Biochemist: The target is a BAG domain-containing protein from a Candidatus Bathyarchaeota archaeon: MQDELEQGRKEDSGRIEQTIECAEELSKMVQSLNTALSRGDFEELREILRKVKKRILELENYLNMID

The starting design is an 86-residue minibinder: GIKKLVEESLSLLDEIKDSINKIIKLLAKHKKKRPDDPPGGDKGIKDFIKEVAKLIDKIAKATDKLIIVLKKMEEEAEKEEKESKQ

Predicted complex (target, then binder):
């Protein structure tokens, strides 16, 4: 009986951990923005920005599931 | 509590989105310029690069803050679980 309530809390903790992992990947992609800028590769910069926007949508989804 | 930390996290994501949209607008402006810049050399390119670098720095700082807030949220979730067992 208590296991079902604790499983619900484990699911929230797992979502927070997934959100942290996603945010850490976002941080790596943001560092890639600096690299692209220093190289003057504006097409790469645009592509990385597109991927960052997708990652932000994933983060928003994870955050909206934490309740 | 956790709700406040979720709200703070979402606000940081909005800041990052705003900065990204500004970079995209700057990239669109830069692309519209002719390949032959007017006399005055690369001043426009240097200002563009400085402004983009500033926005990337804002994104990096907001991302670092986001990770801190998410780790606090993890700690709060663990604390609330511990207190509910007491």
């Amino acid at each position: 009986m208590q296991d079902e309530l604790e499983q619900g809390r484990k699911e929230d903790s797992g979502r927070i951990e997934q959100t942290i992992e996603c945010a850490e990947e976002l941080s790596k992609m943001v560092q890639s923005l600096n690299t692209a800028l220093s190289r003057g590769d504006f097409e790469e910069l645009r592509e990385i920005l597109r991927k960052v926007k997708k990652r932000i949508l994933e983060l928003e989804n994870y955050l909206n599931m934490i309740d | 509590g956790i709700k406040k930390l979720v709200e703070e996290s979402l606000s940081l994501l909005d800041e990052i989105k705003d900065s990204i949209n500004k970079i995209i607008k700057l990239l669109a402006k830069h692309k519209k310029k002719r390949p032959d810049d007017p006399p005055g050399g690369d001043k426009g390119i240097k200002d563009f690069i400085k402004e983009v670098a500033k926005l990337i720095d804002k994104i990096a700082k907001a991302t670092d803050k986001l990770i801190i807030v998410l780790k606090k949220m993890e700690e709060e979730a663990e604390k609330e679980e511990k207190e509910s067992k007491q």

How does it sit?

Structural biologist: Two binder helices lie along the helical target. The first covers target residues from Phe42 to Ile66, and the second runs from around Leu37 back to Arg9, mostly through hydrophobic contacts. Every structure and every gain, loss or tie here is computed, not measured. Each step is compared with the template, the best design so far.

Biochemist: Is E74L/E81I favourable for binding? Binder Glu74 rests on target Ile16 and Ile20, while Glu81 has no steady partner.

Structural biologist: Strongly favourable in the prediction, and it becomes the template. Leu74 keeps both isoleucines and adds target Ser13 and Glu17, while Ile81 lies against Arg9 and Lys10. Leucine probably suits that greasy patch better than a carboxylate, though the swaps share the credit.

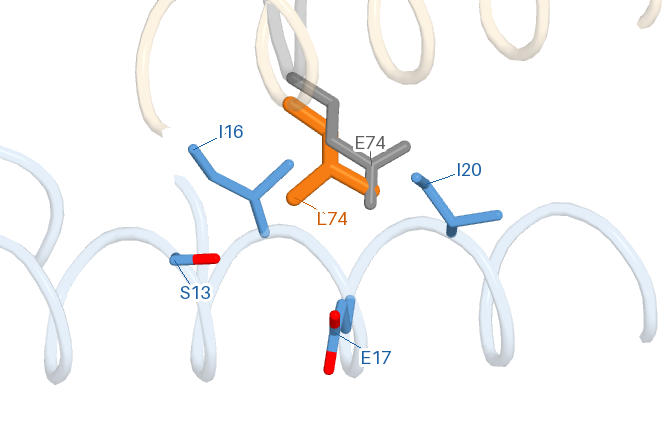
E74L beside target Ser13, Ile16, Glu17 and Ile20, with the old side chain gray, the new orange and target residues blue. Throughout, dashed lines are the polar contacts of just the one model drawn; a bond that most other predictions lack is treated as absent in the text.

Biochemist: Would K17E/I20F strengthen or weaken the binder's hold on the target? Binder Lys17 touches target Ile56 and forms a salt bridge with Glu60; binder Ile20 meets Leu49, Val52 and Lys53.

Structural biologist: It is predicted to weaken it greatly, with no reliable placement of the binder. Glu17 might repel target Glu60, and phenylalanine might be too bulky, but neither is isolated.

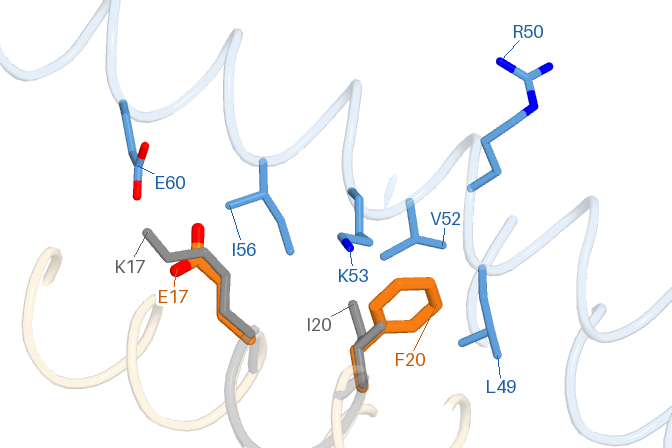
K17E/I20F overlaid on the template's pose, near target Leu49, Val52, Lys53, Ile56 and Glu60.

Biochemist: Is S84L likely to gain or lose affinity? Binder Ser84 now only grazes target Gln2.

Structural biologist: It is predicted to gain, and we carry it forward. Leu84 settles against target Leu5 and Glu6, plausibly extending the hydrophobic interface beyond serine's reach.

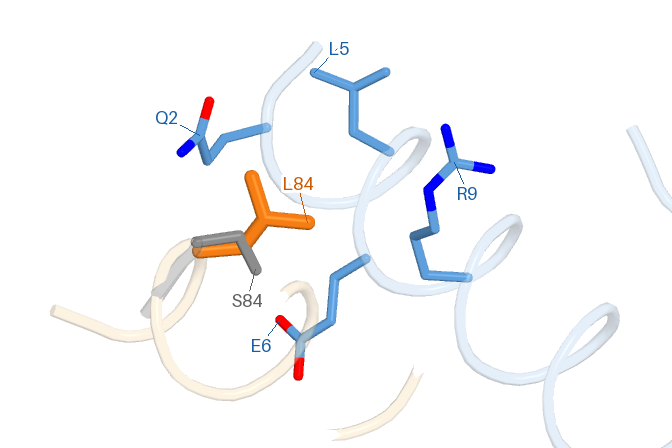
S84L with target Gln2, Leu5, Glu6 and Arg9.

Biochemist: How does L74I/E80D fare? Binder Leu74 covers target Ser13, Ile16, Glu17 and Ile20, and Glu80 pairs with Arg9.

Structural biologist: It is computed to be unfavourable. Both replacements keep their partners, salt bridge included, although binder Lys71 leaves target Ile20. The contacts explain little; isoleucine's branching or aspartate's shorter reach may fit less well.

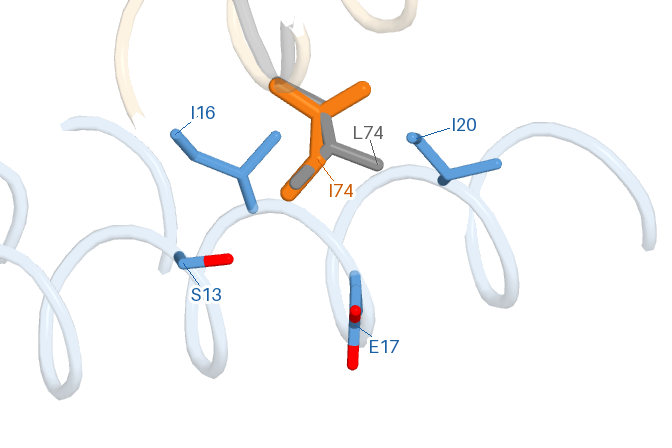
L74I with target Ser13, Ile16, Glu17 and Ile20.

Biochemist: Would I49T/T63V help or hurt? Binder Ile49 touches target Leu37, and Thr63 touches Leu26 and Ser27.

Structural biologist: Neither, by the prediction, so the template stays. Both keep their neighbours, and binder Lys71 gains a salt bridge to target Glu24. These sites may accept either polar or nonpolar branched side chains, unless the effects cancel.

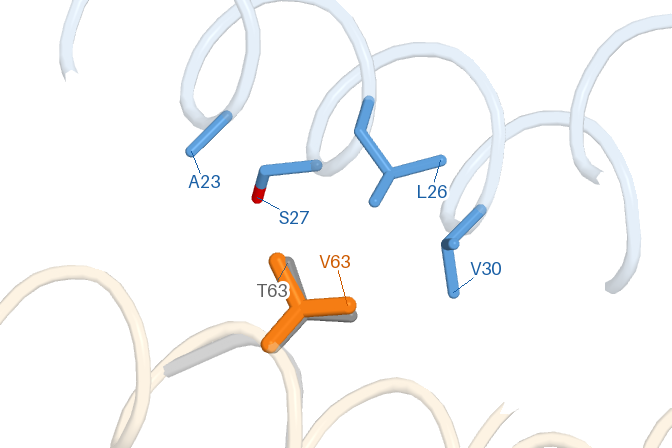
T63V with target Ala23, Leu26, Ser27 and Val30.

Biochemist: What does I67L do to affinity? Binder Ile67 lies on target Ala23 and Glu24.

Structural biologist: Predicted affinity holds, and we keep Ile67. Leucine covers the same residues, though binder Lys71 loses target Ile20. Either isomer seems to fill the space.

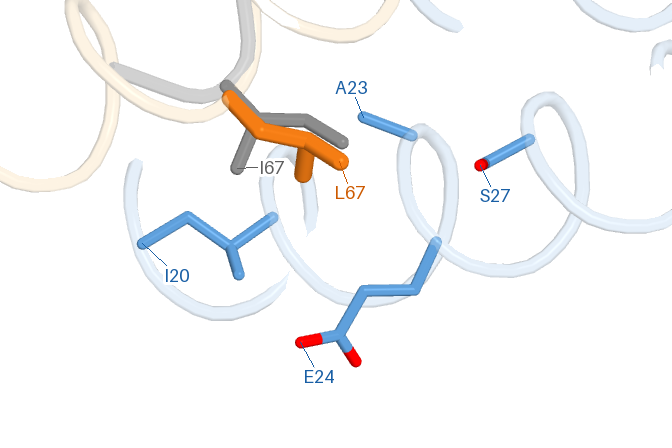
I67L with target Ile20, Ala23, Glu24 and Ser27.

Biochemist: Is L13Y/L74I favourable or unfavourable? Binder Leu13 sits against target Ile56, Leu59 and Glu60, and Leu74 against Ser13, Ile16, Glu17 and Ile20.

Structural biologist: Very unfavourable in the model. Tyr13 adds target Leu63 and a hydrogen bond to Glu60, but binder Ser9 loses Leu63 and Leu10 loses Glu60. Ile74 gives up target Ser13 and Ile20. The ring may displace the helices, although both swaps could contribute.

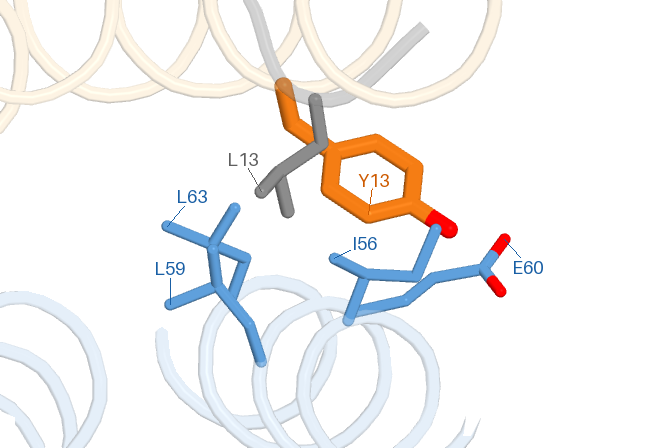
L13Y with target Ile56, Leu59, Glu60 and Leu63.

Biochemist: Would K17M bind better or worse? It replaces the binder lysine that touches target Ile56 and pairs with Glu60.

Structural biologist: Far worse, by the prediction. The binder adopts a different pose, with Met17 against target Ser27 and Val30. Since both variants lacking this lysine lose the original pose, its salt bridge probably helps set the alignment.

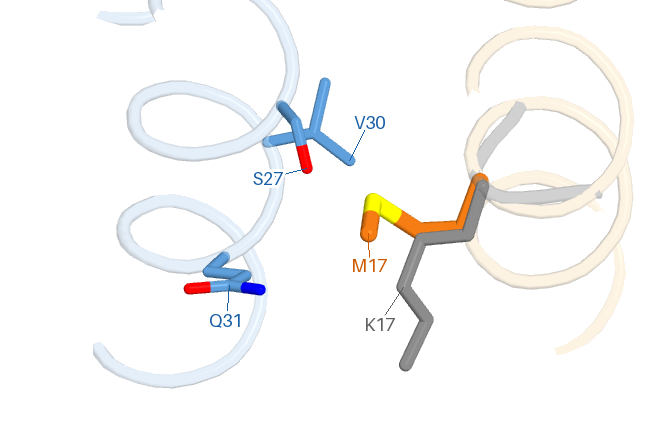
K17M with the two designs superimposed, near target Ser27, Val30 and Gln31.

Biochemist: Does I2V gain or lose affinity? Binder Ile2 just brushes target Ile66.

Structural biologist: Likely neither, as computed, and it isn't kept. Valine brushes the same residue, so this position seems too peripheral for a missing carbon to matter.

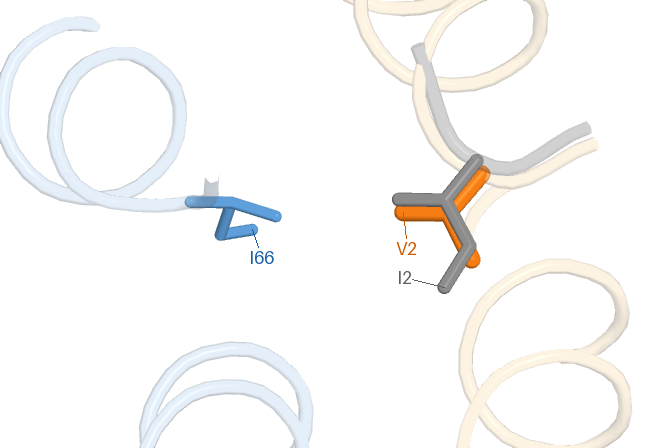
I2V with target Ile66.

Biochemist: How does V52R/K85L affect binding? Binder Val52 contacts target Leu37, while Lys85 touches Glu6 and lies near the like-charged Lys10.

Structural biologist: The predicted effect is strongly unfavourable. Arg52 retains Leu37 and hydrogen-bonds to its backbone, while Leu85 scarcely reaches Glu6. Binder Ile16, Ile20 and Ile23 each lose a contact. Perhaps the large arginine pries the first helix away, but K85L may share the blame.

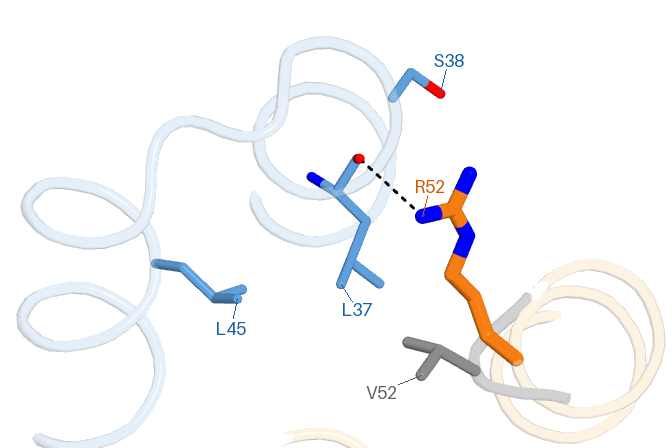
V52R with target Leu37, Ser38 and Leu45.

Biochemist: Would L13Y/A53Y be better or worse? Binder Leu13 rests on target Ile56, Leu59 and Glu60, and Ala53 is hardly in contact with Leu37.

Structural biologist: The model makes it far worse. Tyr13 again reaches Leu63 and hydrogen-bonds to Glu60; Tyr53 leans on Leu37 and bonds to the target's Ser38 backbone. Meanwhile binder Leu10 loses Glu60 and binder Ile16 loses Ile56. Both Tyr13 variants fare badly, suggesting crowding, though that swap never appears alone.

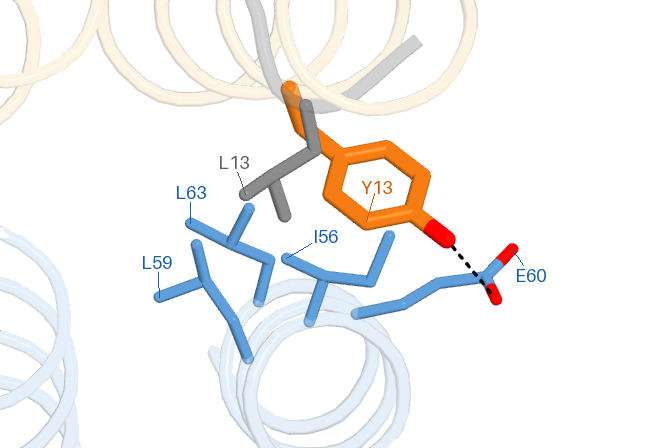
L13Y with target Ile56, Leu59, Glu60 and Leu63.

Biochemist: Is R34A/A77N likely to gain or lose affinity? Binder Arg34 is in a loop with no lasting target contact, and Ala77 touches target Ser13.

Structural biologist: A gain is expected, and this becomes the template. Asn77 hydrogen-bonds to target Ser13 and the Arg9 backbone, and touches Ile16. Binder Lys71 also pairs with target Glu24. A compact amide plausibly suits this polar spot, though Ala34, still without contacts, could help indirectly.

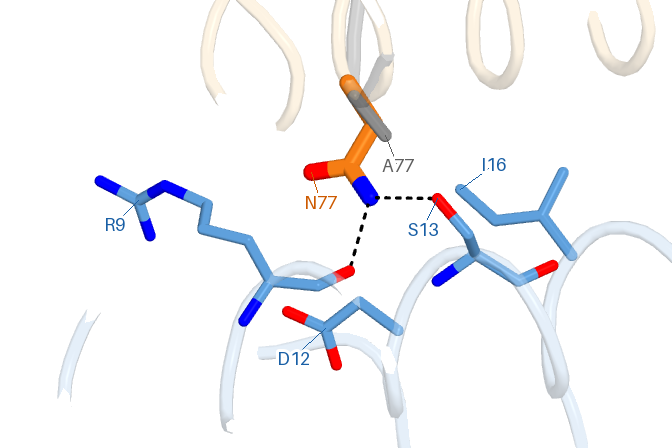
A77N with target Arg9, Asp12, Ser13 and Ile16.

Biochemist: Is L10I/L70F favourable? Binder Leu10 contacts target Glu60 and Leu63, and Leu70 contacts Thr19 and Ile20.

Structural biologist: It is computed to be very unfavourable. Phe70 spreads onto target Ala23, Leu59 and Leu63 as well, but Ile10 only skims Leu63. Binder Val6 loses Ile66, and the Lys71 salt bridge opens. The ring may wedge the surfaces apart, though L10I could also be costly.

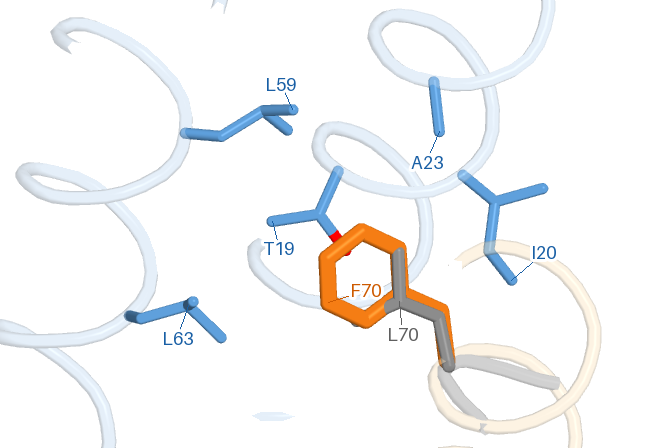
L70F with target Thr19, Ile20, Ala23, Leu59 and Leu63.

Biochemist: Would L70N/K85N improve binding or worsen it? Binder Leu70 sits on target Thr19 and Ile20, and Lys85 on Glu6, near Lys10.

Structural biologist: It is predicted to be far worse, and no dependable pose emerges. I suspect the polar amide at the largely hydrophobic site of residue 70, but this step cannot separate the swaps.

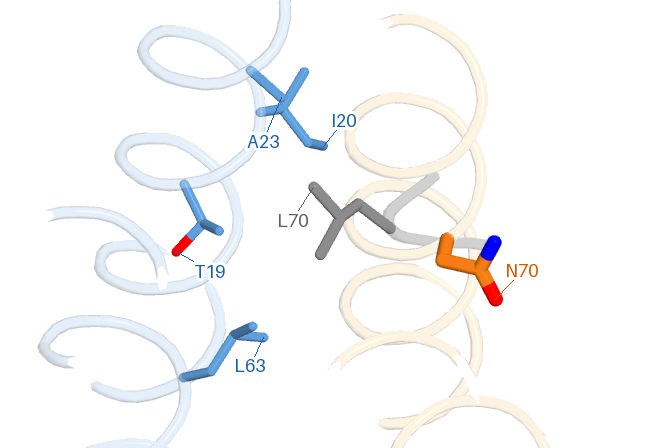
L70N overlaid on the template's pose, near target Thr19, Ile20, Ala23 and Leu63.

Biochemist: What happens to affinity with I20T/K50S? Binder Ile20 meets target Leu49, Val52 and Lys53, while Lys50 has no regular partner.

Structural biologist: Modelled affinity holds, and the template is unchanged. Thr20 keeps only Lys53, and Ser50 stays clear of the target. Binder Ile24 picks up Leu49, which may compensate for the smaller side chain.

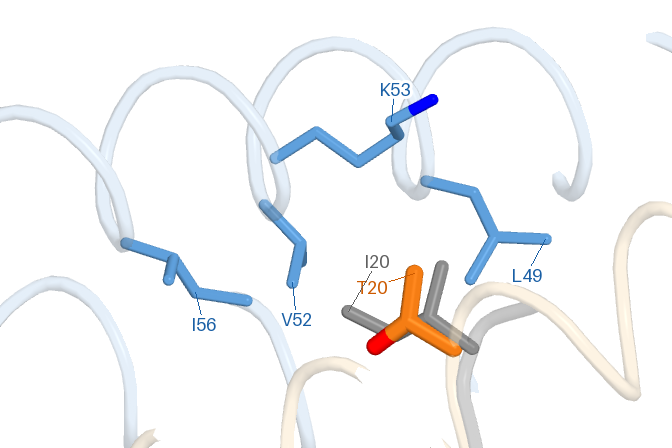
I20T with target Leu49, Val52, Lys53 and Ile56.

Biochemist: Is L10K/A53T favourable or unfavourable? Binder Leu10 touches target Glu60 and Leu63, and Ala53 grazes Leu37.

Structural biologist: It looks neutral in the prediction and isn't adopted. Lys10 keeps Leu63 and hydrogen-bonds to target Asn64, while Thr53 remains marginal. Lysine's carbon stem probably stands in for leucine, with its charged tip finding a polar partner.

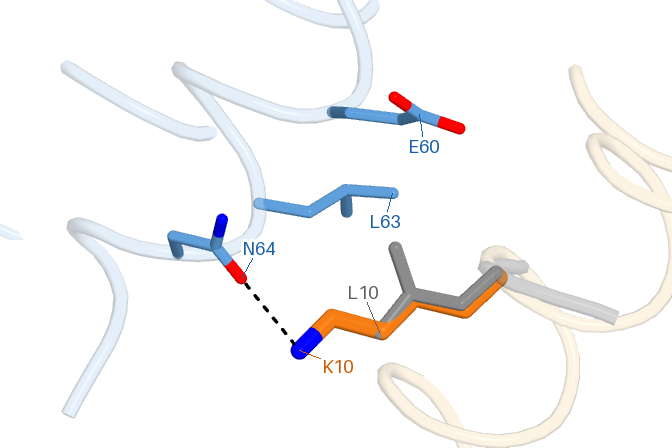
L10K with target Glu60, Leu63 and Asn64.

Biochemist: Would L70N alone be better or worse? Binder Leu70 still lies against target Thr19 and Ile20.

Structural biologist: Far worse, as computed, again without a trustworthy pose. So this swap suffices to lose the predicted interface even with Lys85 intact. Asparagine likely forfeits hydrophobic packing and is costly to bury there.

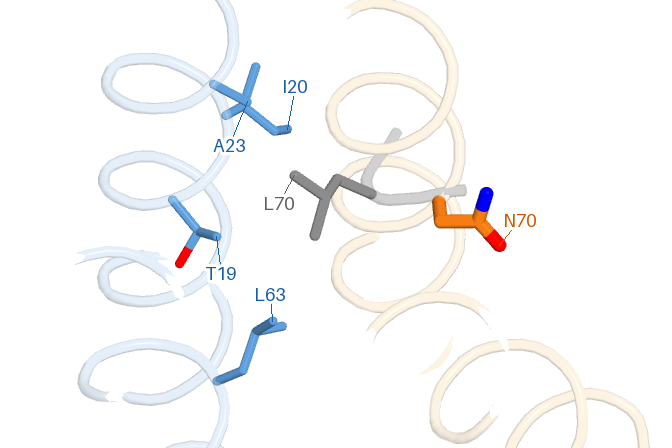
L70N overlaid on the template's pose, near target Thr19, Ile20, Ala23 and Leu63.

Biochemist: Does I81E gain or lose affinity? Binder Ile81 lies along target Arg9 and Lys10.

Structural biologist: It is expected to lose. Glu81 touches both but forms no salt bridge, and binder Leu84 loses target Glu6. Despite their positive tips, these target residues seem to favour a hydrophobic partner for their carbon stems. That suggests Ile81 contributed to the first step's gain.

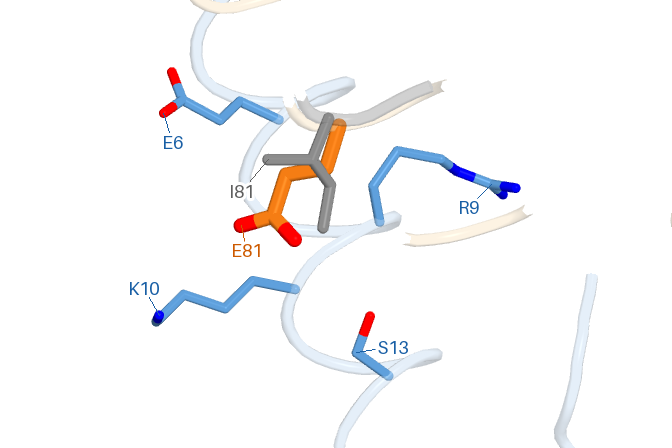
I81E with target Glu6, Arg9, Lys10 and Ser13.

Biochemist: Which design comes out best overall?

Structural biologist: The one carrying R34A/E74L/A77N/E81I/S84L, predicted to bind far better than the start, with a confidently modelled interface: GIKKLVEESLSLLDEIKDSINKIIKLLAKHKKKAPDDPPGGDKGIKDFIKEVAKLIDKIAKATDKLIIVLKKMLEENEKEIKELKQ

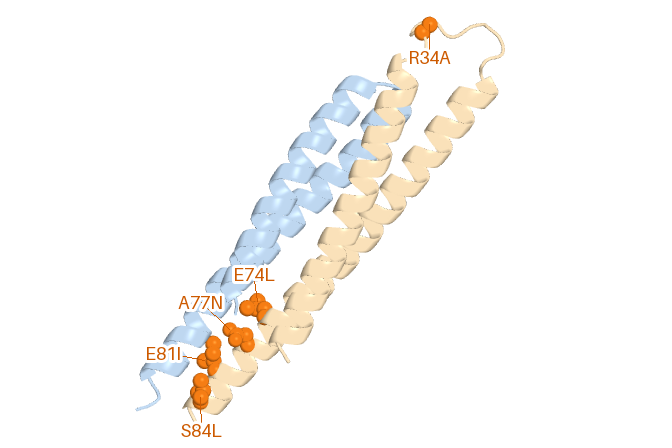
The whole final complex, with the target pale blue, the binder pale orange and side chains that differ from the start as orange spheres.

Biochemist: So what does this target want from a binder?

Structural biologist: The predictions favour two helices with aliphatic faces, held in register by binder Lys17 against target Glu60. Single swaps give the clearest evidence for that lysine, for Leu70 on target Thr19 and Ile20, for Ile81 along Arg9 and Lys10, and for Leu84 on Leu5 and Glu6. Paired swaps support Leu13 against target Ile56 and Leu59, Leu74 over Ile16 and Ile20, and Asn77 bonding to Ser13 and the Arg9 backbone.

There appears to be room for conservative changes at binder positions 2, 49, 63 and 67, for lysine at 10 and for threonine at 20. The predictions argue against removing Lys17, putting asparagine at 70 or returning glutamate to 81. Less certainly, they discourage aromatic rings at 13, 20 and 70 and arginine at 52. Extra contacts from a bulky side chain repeatedly come with lost packing elsewhere and weaker predicted binding.